# Designing a minibinder for a bacterial PilZ domain-containing protein

Target sequence: MEDRRKDQRYDSKLDFSIKSPGDGLLSAQSVNVSARGLSCITSDAIPTMSKLNVQMELPFSNGAKEKFECTGVVVRSEKLDDGRFNVAIYFLEISEAMQGVVERYLAELA

Starting binder sequence: SFEEFYIFLRKMGLDEEMARQFVKVLKQKIENGGEGFFKDLVEILEENPDDGEDIIEFLIEEFEERKEEKQ

Here is the predicted structure of the unmutated complex.
């Protein structure tokens, strides 16, 4: 039985990096984050259904920062009036360790 | 056709409401010039069968959340 509950999204404003094959490292700033994915703002267009590597440092209340890394897929990319892009990324390939990292981060934002 | 895609989604395990909702989202996307999106999405779903329902649910939520963000 699959759990059908919607994962809660939390406002988050973190600078992070996206790495895609052939395009190098791109900068992004998160808008919201959940256990399944995130939305962010980028200065460069990223095609929908592109696979990419998400690299974030997640801050914790004890002062620690933990690296979060996973393979994601862009499911929405929308050009904004100012020329930046609103991009939604699903965490496609996430290890148990990285799942734990993001879930602990989200638990602190609750 | 969208009818064939709806049946595909139901066979993947989506309930009637979720499958209908996603077909509605896809129709809007394709009508706005998104034919490549559909082909790429099918490829992702076929490559990642264990994640299919979650990917679709995430997509629906993203399109619905964006629509509700108004000043």

All structures and outcomes described here are predicted by a model, and none has been measured in an experiment.

## Binder helices 3 and 4 along the target's strands

What does p.Asp40Arg+p.Leu59Thr+p.Phe63Leu do to the starting binder? Predicted binding is stronger, and this variant becomes the incumbent. In helix 3, Arg40 still rests on target Met49 and adds a hydrogen bond to the backbone of target Thr48. In helix 4, Thr59 and Leu63 keep their predecessors' contacts with target Val75 and Arg76, respectively. Arginine's reach may help, but no mutation is tested alone.

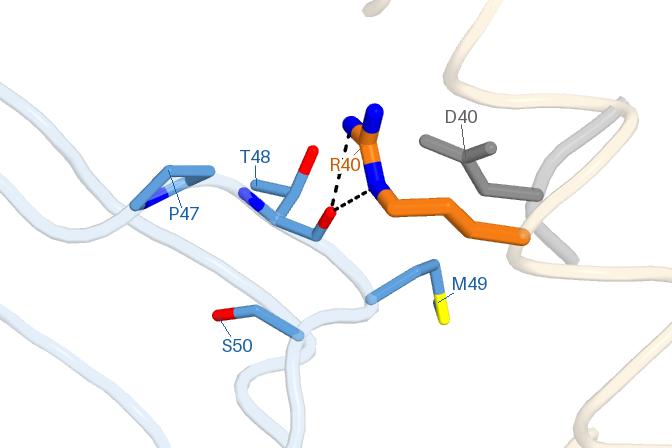
The p.Asp40Arg site near target Thr48 and Met49, with the old side chain gray, the new one orange and target residues blue. Throughout, dashed lines are the polar contacts of just the one model drawn; the discussion ignores those that don't recur across predictions.

How does p.Glu47Leu+p.Asp51Trp fare against the incumbent? It is strongly disfavored by the calculation, which finds no reliable binding arrangement. Leucine cannot keep Glu47's salt bridge to target Lys51. Binder Asp51 only grazes target Tyr90, Leu92 and Glu93, and a rigid tryptophan may not fit there.

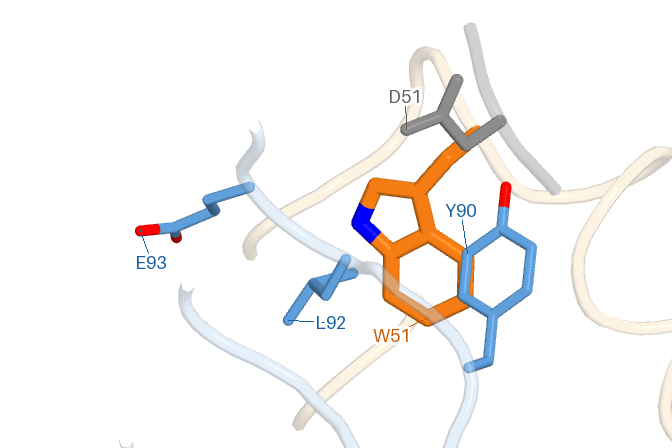
The p.Asp51Trp site beside target Tyr90, Leu92 and Glu93.

What follows from p.Asp54Trp+p.Ile55Arg+p.Lys70Gln? A large predicted loss, with no dependable pose. The incumbent's Asp54 pairs with target Arg36, and both Asp54 and Ile55 lie against target Tyr90. Removing that acid and putting a charge into hydrophobic packing could each be costly. Binder Lys70 has no steady contact to lose.

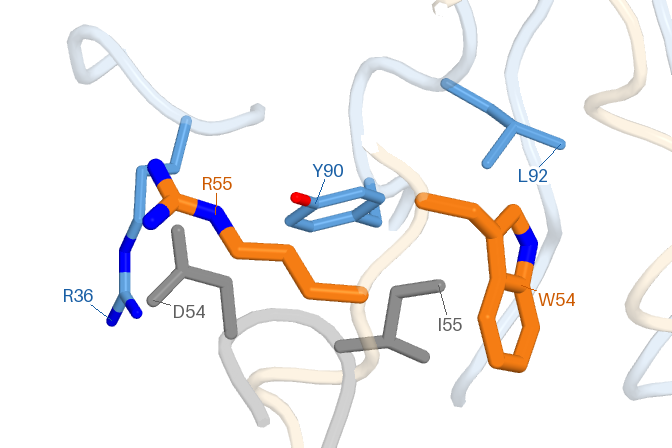
The p.Asp54Trp+p.Ile55Arg sites near target Arg36 and Tyr90, with the variant laid onto the earlier pose.

What about the shorter side chains of p.Arg40Asn+p.Ile44Val? Predicted affinity is lower. Asn40 still touches target Met49 but lacks the bond to the target's Thr48 backbone, perhaps for want of length. Val44 keeps isoleucine's contact with target Val73, though with less bulk.

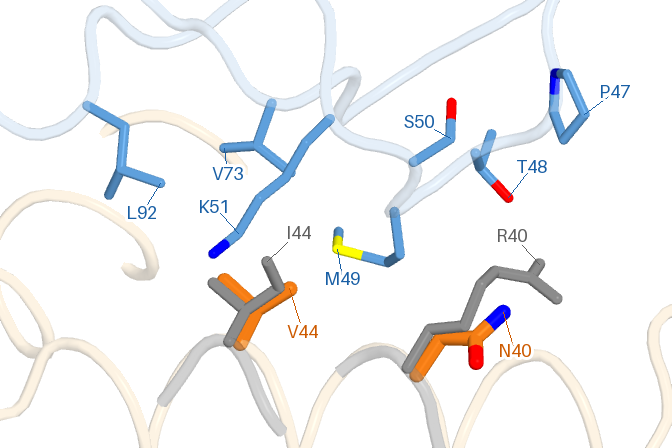
The p.Arg40Asn+p.Ile44Val sites near target Thr48, Met49 and Val73.

## Around target Tyr90

How does p.Arg40Asn+p.Phe58His compare? Predicted binding is much weaker, and the complex cannot be placed with confidence. Binder Phe58 nestles against target Arg36, Gly37, Val75, Ile89 and Tyr90, a largely nonpolar patch that may not suit polar histidine. Asn40 allowed a pose in the previous variant, so His58 is the likelier cause.

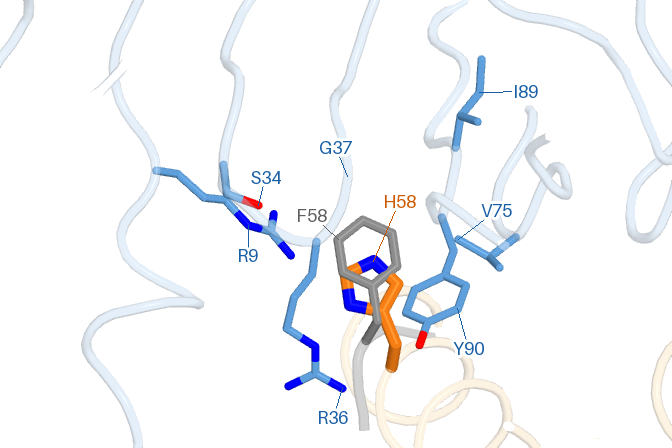
The p.Phe58His site among target Arg36, Gly37, Val75, Ile89 and Tyr90.

What comes of p.Asp51Arg+p.Ile55Phe in helix 4? A predicted gain, making this the new incumbent. Where Asp51 made only glancing contact, Arg51 hydrogen-bonds to target Tyr90 and the backbone of target Phe91 and Leu92. Phe55 extends isoleucine's packing from target Tyr90 to Met49, Val73 and Val75, plausibly filling the hydrophobic surface better. Either mutation could contribute.

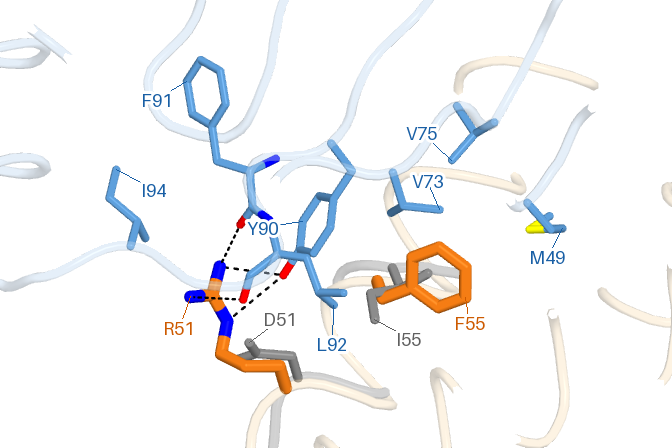
The p.Asp51Arg+p.Ile55Phe sites with target Met49, Val73, Val75, Tyr90, Phe91 and Leu92.

What happens with p.Phe37His+p.Phe58Leu? The pair is computed to be unfavorable. In helix 3, His37 touches target Thr48 in place of Met49. Leu58 holds target Arg36, Val75 and Tyr90 but misses Gly37 and Ile89, and binder Phe55 also loses target Met49. Thinner hydrophobic packing probably explains the result.

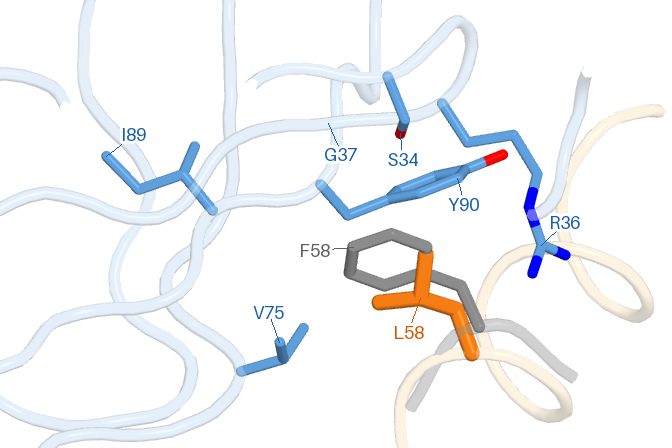
The p.Phe58Leu site near target Gly37, Val75, Ile89 and Tyr90.

Where does p.Ile44Leu+p.Phe55Tyr+p.Phe58Leu lead? To much lower predicted affinity and no trustworthy pose. Leu58 allowed a pose before, which casts suspicion on the other mutations or their combination. Leucine may fit poorly where Ile44 meets target Met49, Lys51, Val73 and Leu92, and Tyr55 brings a hydroxyl into nonpolar surroundings.

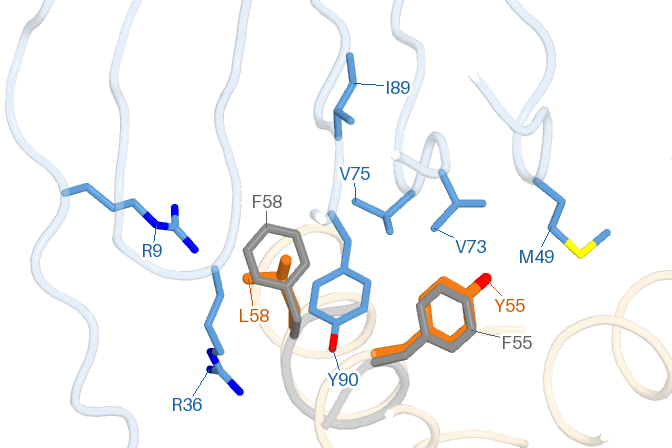
The p.Phe55Tyr+p.Phe58Leu sites near target Met49, Val73, Val75 and Tyr90.

How is p.Phe55His+p.Arg66Trp judged? The calculation strongly disfavors it and settles on no convincing complex. Histidine is smaller and more polar than the phenylalanine covering target Met49, Val73, Val75 and Tyr90. Farther along helix 4, tryptophan cannot keep Arg66's salt bridge to target Glu78. Either could be responsible.

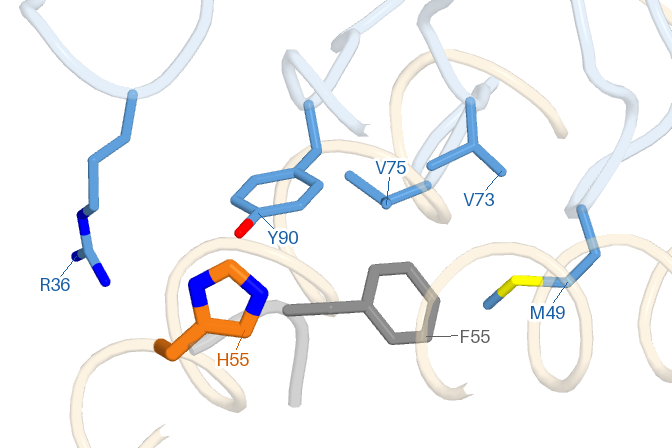
The p.Phe55His site near target Met49, Val73, Val75 and Tyr90, with the variant laid onto the earlier pose.

What is the effect of p.Asn48Ala+p.Arg51Lys+p.Glu57Asp? Predicted binding is about unchanged, so the incumbent stays. Ala48, in a binder loop, nearly lets go of target Leu92. Binder Lys51 lies against target Tyr90 and Leu92 without arginine's hydrogen bonds, while Asp57 turns a faint contact with target Arg36 into a salt bridge. These changes may cancel, or each may matter little.

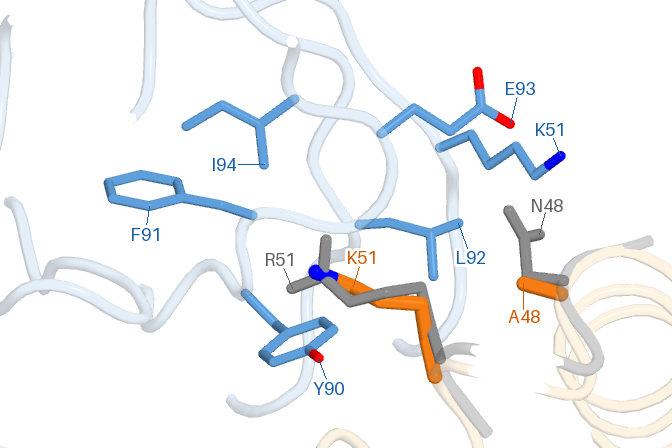
The p.Asn48Ala+p.Arg51Lys sites near target Tyr90, Phe91 and Leu92.

## Helix 4 and the target's arginines

What does p.Leu41Val+p.Glu62Leu bring? A predicted loss. Val41, in helix 3, still touches target Met49. Leu62 packs against target Val75, Arg76 and Ala88 but gives up glutamate's salt bridges to target Arg9 and Arg76, suggesting that packing cannot replace charge here.

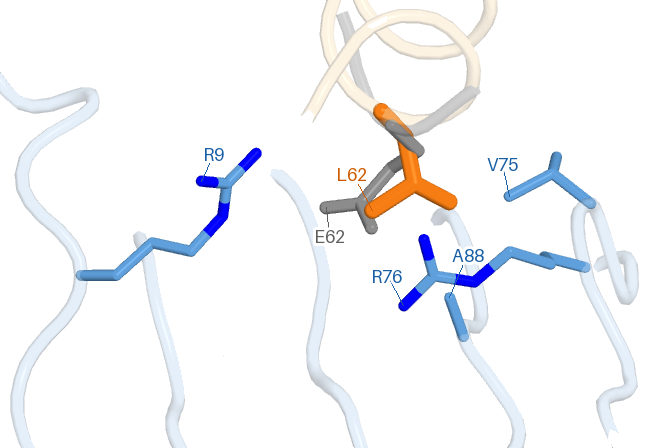
The p.Glu62Leu site with target Arg9, Val75, Arg76 and Ala88.

And p.Glu16Lys+p.Leu63Asp? Predicted binding is much stronger, and the variant takes over as incumbent. Position 16, in helix 2, has no steady target contact before or after, and Asp63 drops leucine's contact with target Arg76. Binder Glu62 loses target Arg9 and Val75, but binder Lys29 now packs against Val75 and hydrogen-bonds with the target at Thr48 and Val75. The mutated residues' own contacts do not explain the gain, which may reflect a shift in how the binder sits.

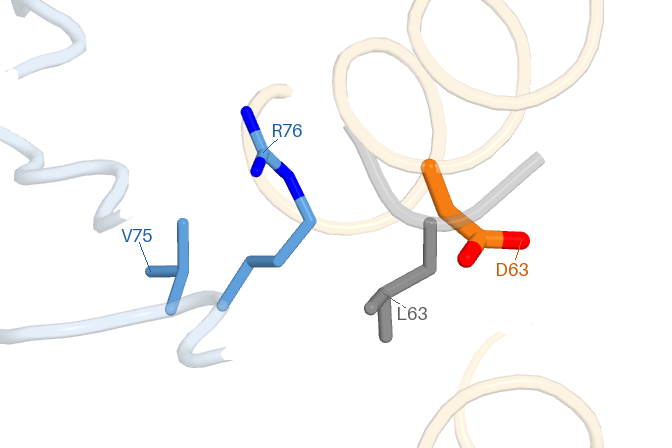
The p.Leu63Asp site near target Val75 and Arg76.

How does p.Phe37Tyr+p.Glu65Asp+p.Glu69Arg perform? Predicted affinity is far lower. Tyr37 keeps target Met49 and adds Thr48, while Asp65 pairs with target Arg5 and Arg9 instead of Lys6 and Arg9. Position 69, previously without a steady partner, now bridges to target Glu78 but sits near the like-charged target Arg76. Binder Lys29 and Asn32 lose their hydrogen bonds to target Thr48, which may outweigh the new contacts.

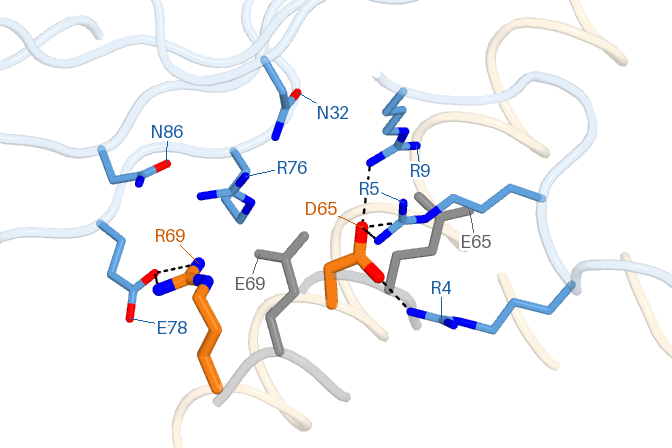
The p.Glu65Asp+p.Glu69Arg sites near target Arg5, Arg9, Arg76 and Glu78.

What results from p.Asp63Leu+p.Arg66Val+p.Glu69Arg? The variant is disfavored by the calculation. Leu63 regains target Arg76, Val66 touches target Glu78 without arginine's salt bridge, and Arg69 finds no steady partner. Binder Lys29 loses target Thr48 and Val75, hinting that Asp63 supports those contacts, though the other mutations cloud the comparison.

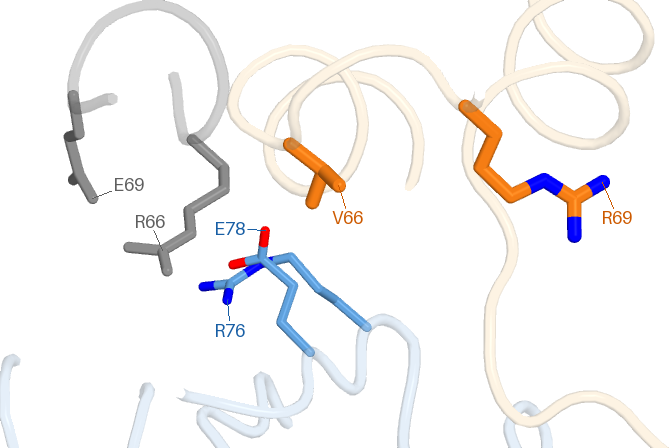
The p.Arg66Val+p.Glu69Arg sites near target Arg76 and Glu78, with the old binder laid onto the new pose.

What does the calculation make of p.Arg40Leu+p.Glu62Phe+p.Lys70Glu? It predicts a large loss. Leu40 hardly reaches target Met49 and cannot form arginine's hydrogen bonds to the target backbone. Phe62 packs against target Arg9, Ser39, Arg76 and Ala88 but forfeits the Arg76 salt bridge, and Glu70 loses lysine's bridge to target Glu78. Binder Lys29 and Asn32 also release target Thr48. Together, these polar losses probably outweigh the added packing.

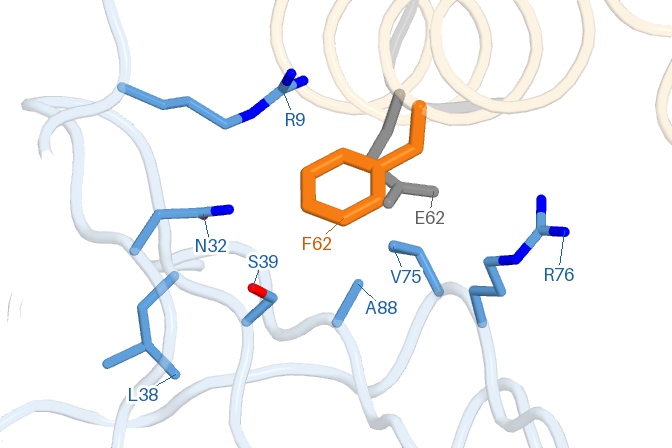
The p.Glu62Phe site among target Arg9, Ser39, Arg76 and Ala88.

How does p.Asn48Lys+p.Asp54Leu+p.Phe58Tyr turn out? It is computed to be highly unfavorable, with no credible pose. Lys48 adds charge where asparagine rests on target Leu92. Leu54 can neither pair with target Arg36 nor hydrogen-bond to target Tyr90, as aspartate does, and Tyr58's hydroxyl may crowd the patch around target Gly37. Their effects cannot be separated.

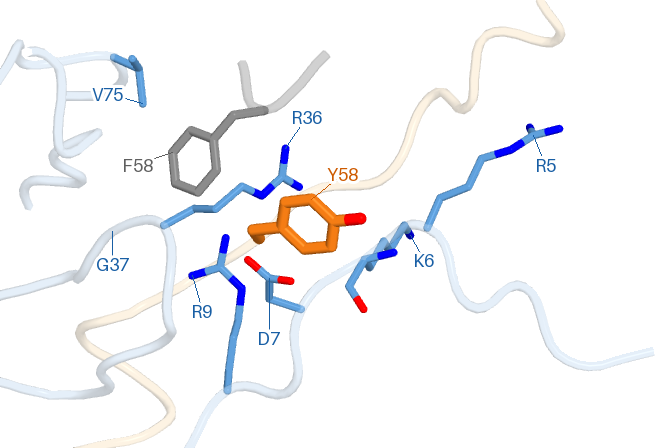
The p.Phe58Tyr site near target Arg36, Gly37 and Val75, with the variant laid onto the earlier pose.

## The interface as a whole

The best design carries p.Glu16Lys+p.Asp40Arg+p.Asp51Arg+p.Ile55Phe+p.Leu59Thr+p.Phe63Asp. Its modelled interface is confident, and its predicted binding is much stronger than the starting binder's.

Final sequence: SFEEFYIFLRKMGLDKEMARQFVKVLKQKIENGGEGFFKRLVEILEENPDRGEDFIEFTIEEDEERKEEKQ

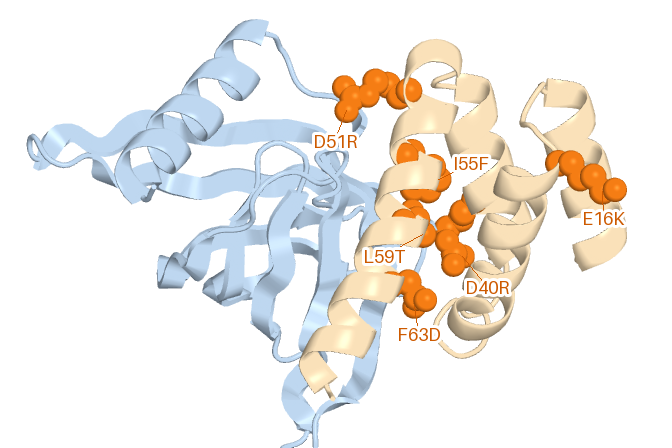
The final complex, with the target pale blue, the binder pale orange and side chains that differ from the start as orange spheres.

What does this target want from a binder? Since mutations were always combined, single-position preferences are inferences. The predictions favor a hydrophobic center, with binder Phe55 and Phe58 over target Val73, Val75, Ile89 and Tyr90, and binder Phe37, Leu41 and Ile44 around target Met49.

At the rim, they favor binder Arg40 reaching the target's Thr48 backbone and a long, flexible arginine or lysine at binder position 51. They also favor complementary charges: binder Asp54 for target Arg36, binder Glu62 for target Arg76, and binder Arg66 and Lys70 for target Glu78. The contacts of binder Lys29 and Asn32 with target Thr48 appear worth preserving, as does the pairing of binder Lys16 and Asp63.

The predictions argue against shrinking the central phenylalanines or making them more polar, and against trading salt bridges for hydrophobic bulk.